Researcher: The target is a type II toxin-antitoxin system VapC family toxin from Paenibacillus.

Target sequence: MSRNKVVIDTNIWLYVVAGVPSAVRYLTQLLEQQETDMYYSAVTYIEIYSYSNLDNEKRRVFDQLLSIGKIVEVNEQISRVAADLRAARKKETDKNLKLADACVAATALIQSAVLITNDIDDFKNIEQLKCLNPIDPTELNG

Starting nanobody, numbered sequentially: QVQLVESGGGLVQAEGSLRLSCLVSGDFYNLLIMGWYRQAPGKQREFVARIFLETLAFYADSVRGRFTISKDNSKKTLYLQMGSLQPEDTAVYYCRLLGRNGYWGQGTQVTVSS

Here is the predicted structure of the unmutated complex.
């Protein structure tokens, strides 16, 4: 049987390091079940490691955390899909789909993966894209 | 290769205490996500406790308040302090390092007599 596939967006990785219980629980369930391949886009790597004030200890934590998934490069195929997604959003709504979001969505489409993100609204109306938000919103409200 | 070796199991009377240790050896990742699991005879292996990063501990409801998970990165050792032990805690206890490949220890027997 083919394994399930997920593309994990930047905000989920950040919530895991921040100790958000639902993010941590979701990730550990995937690891315990071992039925799901985890991917992340190279743009997610860029966003995480370009954070201001990222010290050496935090860097080491992210190195360990991201090792549980597989990085996906922004190759020509993903670039073409991302470009199409951005053009369609602009044509249909006169609004821009952010470049990073387009790459992440394209990666999920090419991998036939579910996109795991807390920002589902950013990805609305992208045909054939499946999204899942694992975050319990009560854990984020102060 | 990574190996996990548990120790500290044994026979103890009800209401007693034990501390389990799990030594990590071999090619070593930081102890990012580690946990303890147990399997009683005839039952499925179940989650006991997990430590995430340095500070976030999670416990099964059945052990909350009685067990404490901790780790010492300098000794490459995960601990489970078990207090107020009951016969229902009798099981083989396994150490686990979660990750893409995942690793299990061989297990250590804990027997709680009434």
């Amino acid at each position: 049987m083919s394994r399930n596939k997920v593309v994990i967006d930047t905000n989920i990785w950040l919530y895991v390091v921040a100790g958000v219980p639902s993010a941590v629980r979701y990730l550990t369930q995937l690891l315990e079940q071992q039925e799901t391949d985890m991917y992340y886009s190279a743009v997610t790597y860029i966003e995480i490691y370009s954070y201001s004030n990222l010290d050496n200890e935090k860097r080491r934590v992210f190195d360990q955390l991201l090792s549980i998934g597989k990085i996906v490069e922004v190759n020509e195929q993903i670039s073409r899909v991302a470009a199409d997604l951005r053009a369609a959003r602009k044509k249909e709504t006169d609004k821009n789909l952010k470049l990073a979001d387009a790459c992440v969505a394209a990666t999920a489409l090419i991998q036939s993966a579910v996109l795991i993100t807390n920002d589902i609204d950013d990805f609305k109306n992208i045909e054939q894209l499946k999204c899942l938000n694992p975050i319990d919103p009560t854990e984020l409200n102060g | 290769q990574v190996q996990l070796v548990e120790s500290g199991g044994g026979l103890v009377q009800a209401e007693g205490s034990l501390r389990l240790s799990c030594l990590v050896s071999g090619d070593f990742y930081n102890l990012l996500i580690m946990g303890w699991y147990r399997q009683a005879p005839g039952k499925q292996r179940e989650f006991v406790a997990r430590i995430f990063l340095e500070t976030l501990a999670f416990y099964a409801d059945s052990v909350r308040g009685r067990f404490t998970i901790s780790k010492d990165n300098s000794k490459k050792t995960l601990y489970l302090q078990m207090g107020s032990l009951q016969p229902e805690d009798t099981a083989v206890y396994y150490c686990r390092l979660l990750g893409r490949n995942g690793y299990w220890g061989q297990g250590t027997q804990v027997t709680v007599s009434s």

Modeller: All structures and binding effects here come from computation rather than measurement.

Researcher: What does Y29F do in the nanobody's CDR1?

Modeller: It is predicted to impair binding. The swap removes a hydroxyl, but neither version has a reliable placement on the target, so contacts offer no explanation.

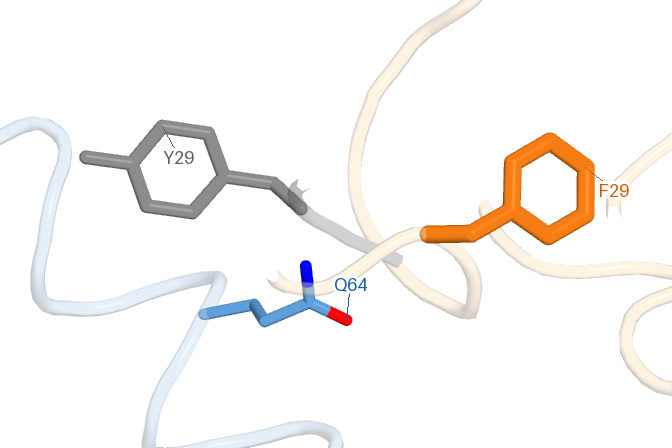
Y29F near target Q64, with the old side chain gray, the new one orange and target residues blue. Dashes in these pictures mark polar contacts in a single prediction; the text follows the consensus of the predictions, so the two can differ.

Researcher: And R50N, in CDR2?

Modeller: The modelled interface deteriorates. A long, positive side chain becomes short and neutral, and the binding position remains uncertain.

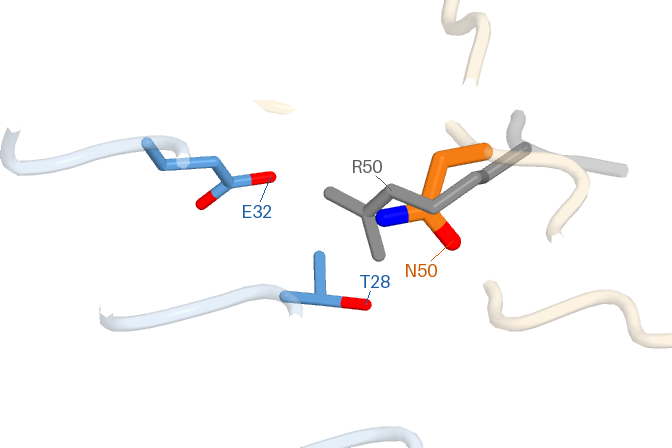
R50N with target T28 and E32.

Researcher: How about R100Y in CDR3?

Modeller: It is predicted to impair binding. Trading the charge for an aromatic ring yields no trustworthy pose to interpret, and the starting design stays the running best.

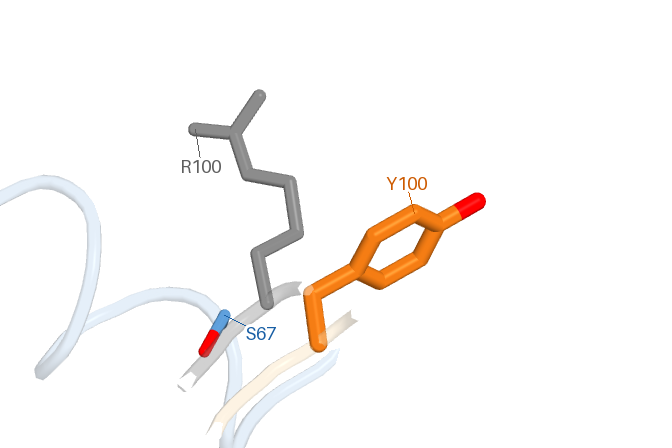
R100Y near target S67, with the old binder laid onto the new pose.

Researcher: What about G102N, also in CDR3?

Modeller: The modelled interface improves, and the nanobody now has a credible placement. Glycine has no side chain to offer, whereas the asparagine hydrogen-bonds to the backbone of target L31 and rests against target Q34, plausibly anchoring the loop. This mutant becomes the running best.

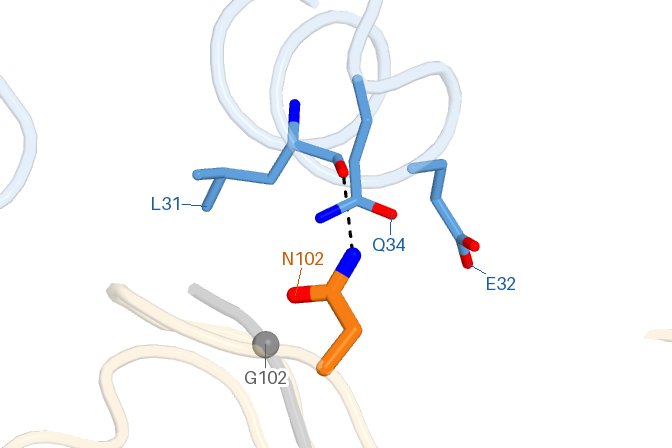
G102N with target L31, E32 and Q34.

Researcher: What happens with F28M+L32Y+L98R+R100Y?

Modeller: The modelled interface deteriorates sharply, and the placement becomes uncertain again. In the running best, binder L32 packs against target Q64, L65 and I68, binder L98 lies against target L31 and E32, and binder R100 hydrogen-bonds to the backbone of target S67. Binder F28 has no consistent partner. Added bulk or charge may disrupt the leucines' packing, but no single swap can be blamed.

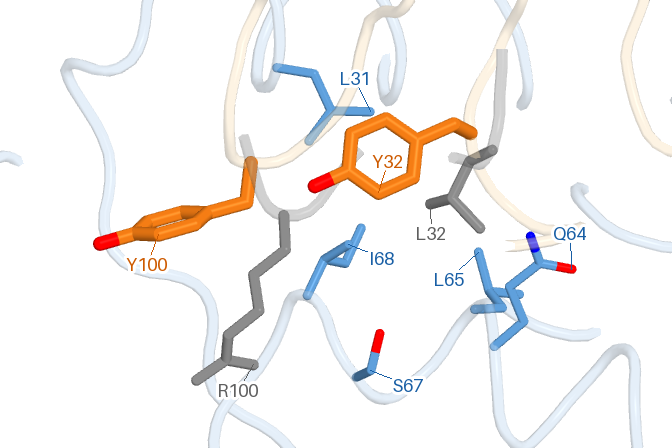
R100Y and L32Y near target L31, Q64, L65, S67 and I68, with the mutant laid onto the earlier pose.

Researcher: And N30K in CDR1?

Modeller: The modelled interface is essentially unchanged. Both side chains only graze target S67. Binder L53 gains contact with target Q64 while binder R50 loses contact with target T28, and the swap is not kept.

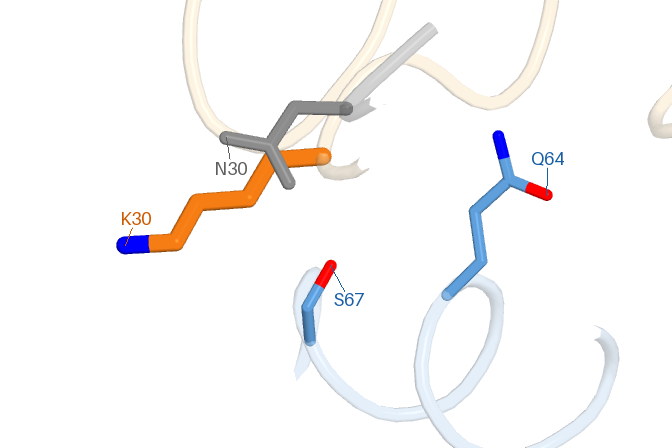
N30K with target Q64 and S67.

Researcher: What does L31I+L56H do?

Modeller: The pair is predicted to improve binding and is carried forward. Binder position 31 keeps its backbone hydrogen bond to target Q64. In CDR2, leucine 56 only rests on target G19, while histidine also contacts target A18 and hydrogen-bonds to its backbone. That bond may help, though the swaps are not separated.

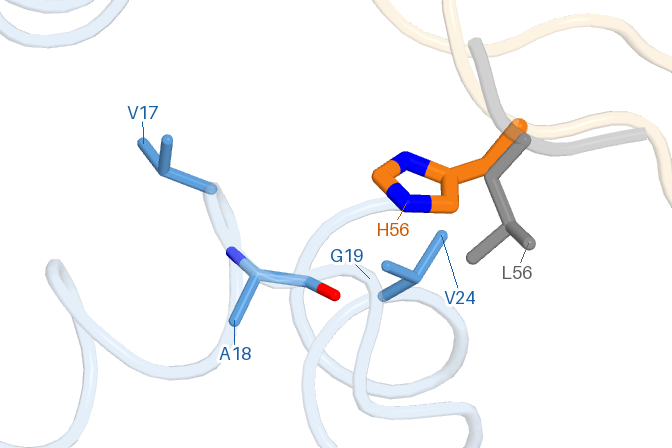
L56H with target V17, A18, G19 and V24.

Researcher: How does R50K+F52N+L98I+G99D fare?

Modeller: It is predicted to impair binding severely, leaving no dependable pose. Beforehand, binder F52 covers target V16, V24 and L27, a hydrophobic patch that a small polar asparagine would suit poorly. Binder R50 packs against target T28, and binder L98 against target L31 and E32. Binder G99 skims target L31 and I68, awkward neighbours for an aspartate. Any of these swaps could contribute.

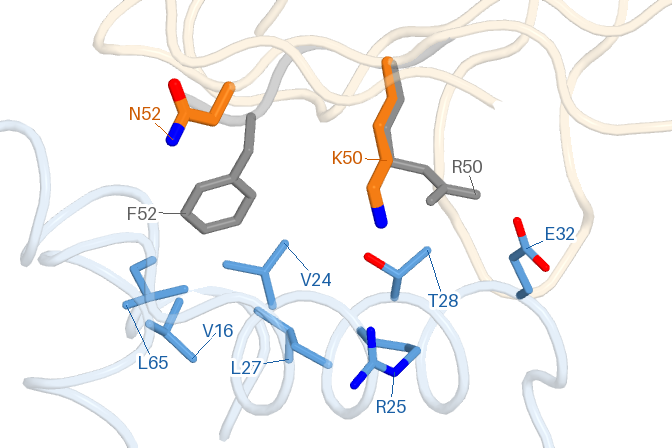
F52N and R50K near target V16, V24, L27, T28 and E32, with the mutant laid onto the earlier pose.

Researcher: And F28T in CDR1?

Modeller: The modelled interface improves, giving a new running best. The phenylalanine has no stable contact, and threonine only brushes target Q64. The gains lie nearby: binder Y29 packs against target Q64, binder N30 hydrogen-bonds to target S67, and binder L32 reaches target L31. Removing the ring may let the loop settle closer.

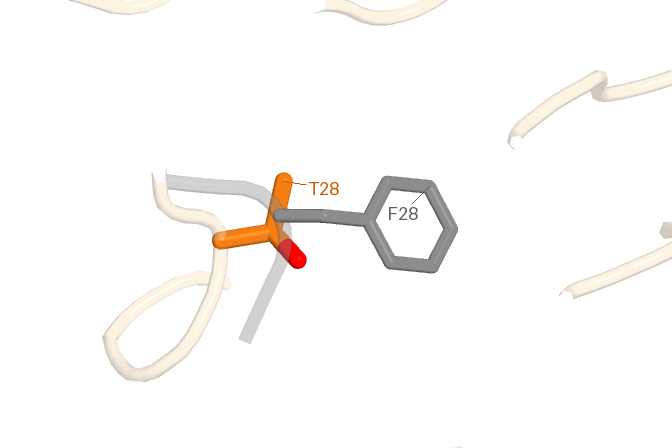
F28T, with no target residue close enough to be drawn.

Researcher: What about I33D+T55S?

Modeller: The modelled interface deteriorates greatly. Binder position 33 shifts from target T28 to target L31, putting a charge against a hydrophobic side chain, which is probably costly. Position 55 loses its faint contact with target V17. Binder R50 gains a salt bridge to target E32, among other new contacts, but binder Y29 loses its backbone hydrogen bond to target Q64, and binder L32 and L53 lose packing.

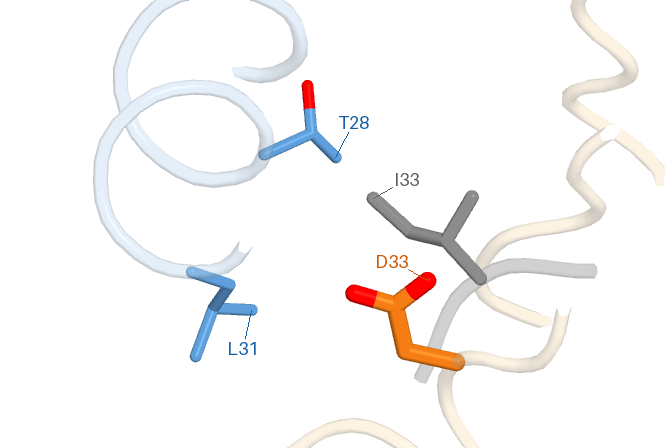
I33D with target T28 and L31.

Researcher: What comes of Y29F+I33A+H56I+R100K?

Modeller: Together they are predicted to improve binding, and all are kept. Binder F29 retains the backbone hydrogen bond to target Q64 and extends its packing to target D63 and S67. Binder I56 exchanges histidine's hydrogen bonds to the backbone of target V17 and A18 for hydrophobic contact with target P21 and V24. Binder A33 gives up target T28, and binder K100 loses arginine's bond to target S67, while binder R50 gains a salt bridge to target E32. Y29F alone is unfavorable in the starting design, so context may matter, or the other swaps may supply the gain.

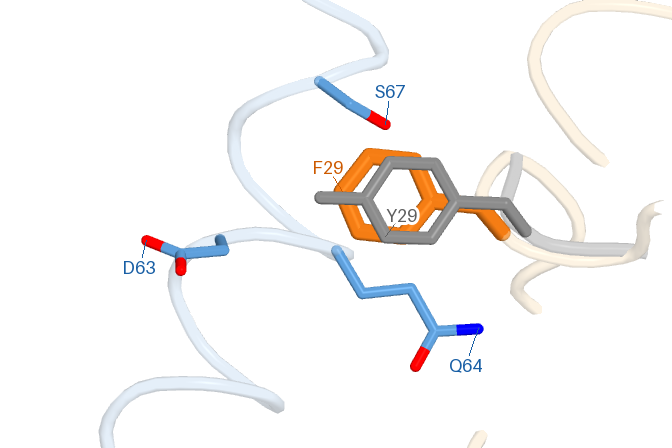
Y29F with target D63, Q64 and S67.

Researcher: And L32Q+T55I?

Modeller: This mutant is predicted to impair binding heavily, and its placement is unreliable. Binder L32 nestles among target L31, Q64, L65 and I68, whereas binder T55 only skims target V16, V17 and G19. A polar amide in leucine's largely hydrophobic site is the likelier cause, though neither swap is isolated.

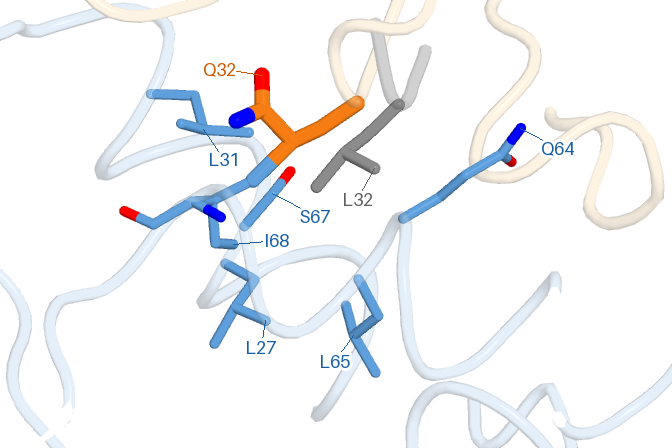
L32Q with target L27, L31, Q64, L65, S67 and I68.

Researcher: How about I31N+I56R?

Modeller: The modelled interface deteriorates markedly. Binder position 31 keeps its backbone bond to target Q64, but arginine 56 leaves target P21 and V24 to contact target G19 and hydrogen-bond to its backbone. Binder F29, F52 and L53 also lose packing. The new bond apparently cannot repay those losses, which could stem from either swap.

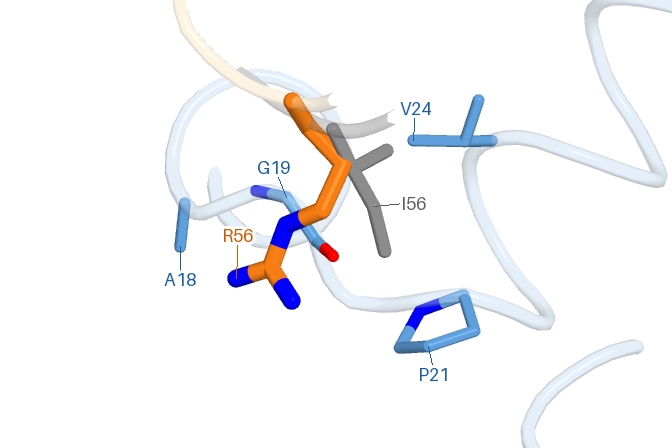
I56R with target A18, G19, P21 and V24.

Researcher: What does R96Y do in CDR3?

Modeller: It is predicted to impair binding. The arginine lightly touches target E32, while tyrosine finds no lasting partner. Binder F52 loses target L27, binder I56 loses target P21, and binder L53 moves from target Q64 to V61. A positive charge near the glutamate may help position the nanobody.

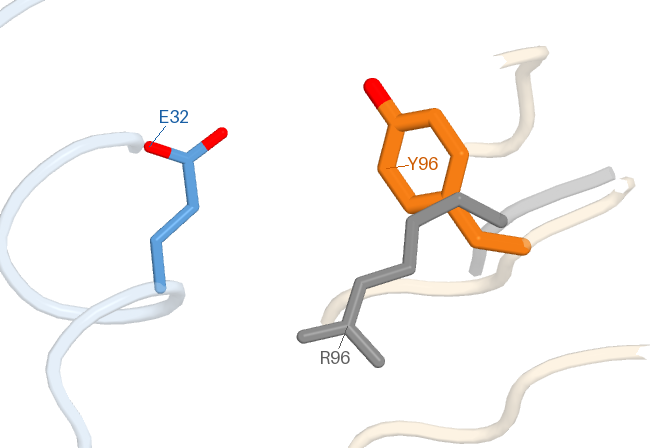
R96Y with target E32.

Researcher: And N30Y in CDR1?

Modeller: The modelled interface deteriorates. Tyrosine rests against target S67 without asparagine's hydrogen bond. Binder F29 and L53 lose packing, and binder G99 loses its backbone bond to target Q34. Since lysine makes little difference earlier, before the S67 bond appears, asparagine's value may depend on how the loop sits.

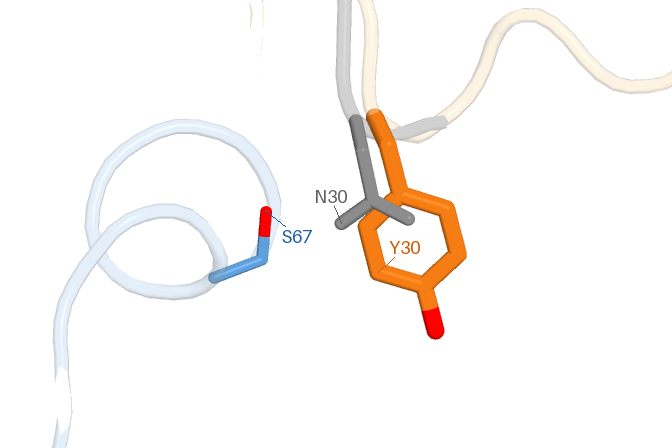
N30Y with target S67.

Researcher: What happens with F29L+L53Y?

Modeller: The pair is predicted to impair binding substantially. Binder L29 keeps the backbone bond to target Q64 but lacks the ring's packing against target D63, Q64 and S67. In CDR2, binder Y53 contacts target V61 instead of Q64. Binder L32, F52 and G99 lose contacts too. Both swaps uncover target Q64, which may explain the decline.

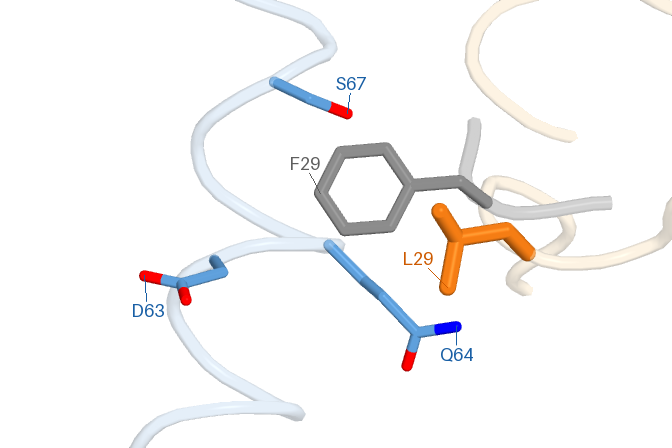
F29L with target D63, Q64 and S67.

Researcher: Which design comes out best overall?

Modeller: The one carrying F28T+Y29F+L31I+I33A+L56I+R100K+G102N relative to the start. It is predicted to bind far better, with a confidently modelled interface.

Final sequence: QVQLVESGGGLVQAEGSLRLSCLVSGDTFNILAMGWYRQAPGKQREFVARIFLETIAFYADSVRGRFTISKDNSKKTLYLQMGSLQPEDTAVYYCRLLGKNNYWGQGTQVTVSS

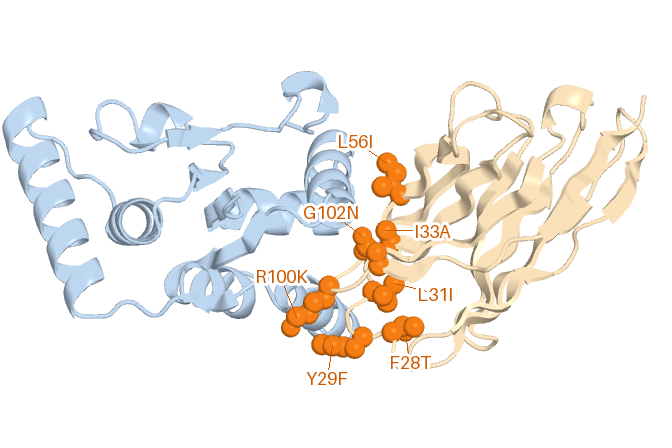
The final complex, with the target pale blue, the binder pale orange and side chains that differ from the start as orange spheres.

Researcher: What does this target want from a binder?

Modeller: The predictions favor hydrophobic packing on its helices, supported by polar contacts. In CDR1, that means binder F29 across target D63, Q64 and S67, and binder L32 among target L31, L65 and I68. Binder N30 hydrogen-bonds to target S67, the backbones of binder 29 and 31 bond to target Q64, and a small threonine is preferred to phenylalanine at binder 28.

In CDR2, they favor nonpolar side chains: binder F52 on target V16, V24 and L27, binder I56 and F58 on target P21 and V24, and binder L53 against target Q64. Target E32 takes a salt bridge from binder R50, a hydrogen bond from framework Y37 and packing from binder L98, with binder R96 nearby. Binder N102 bonds to target Q34 and the backbone of target L31, while the backbone of binder G99 also engages Q34.

The predictions disfavor tyrosine at binder 30 or 96. Less certainly, because those swaps come in groups, they argue against polar replacements at binder 32 or 52, charges at 33 or 56, and losing the ring at 29.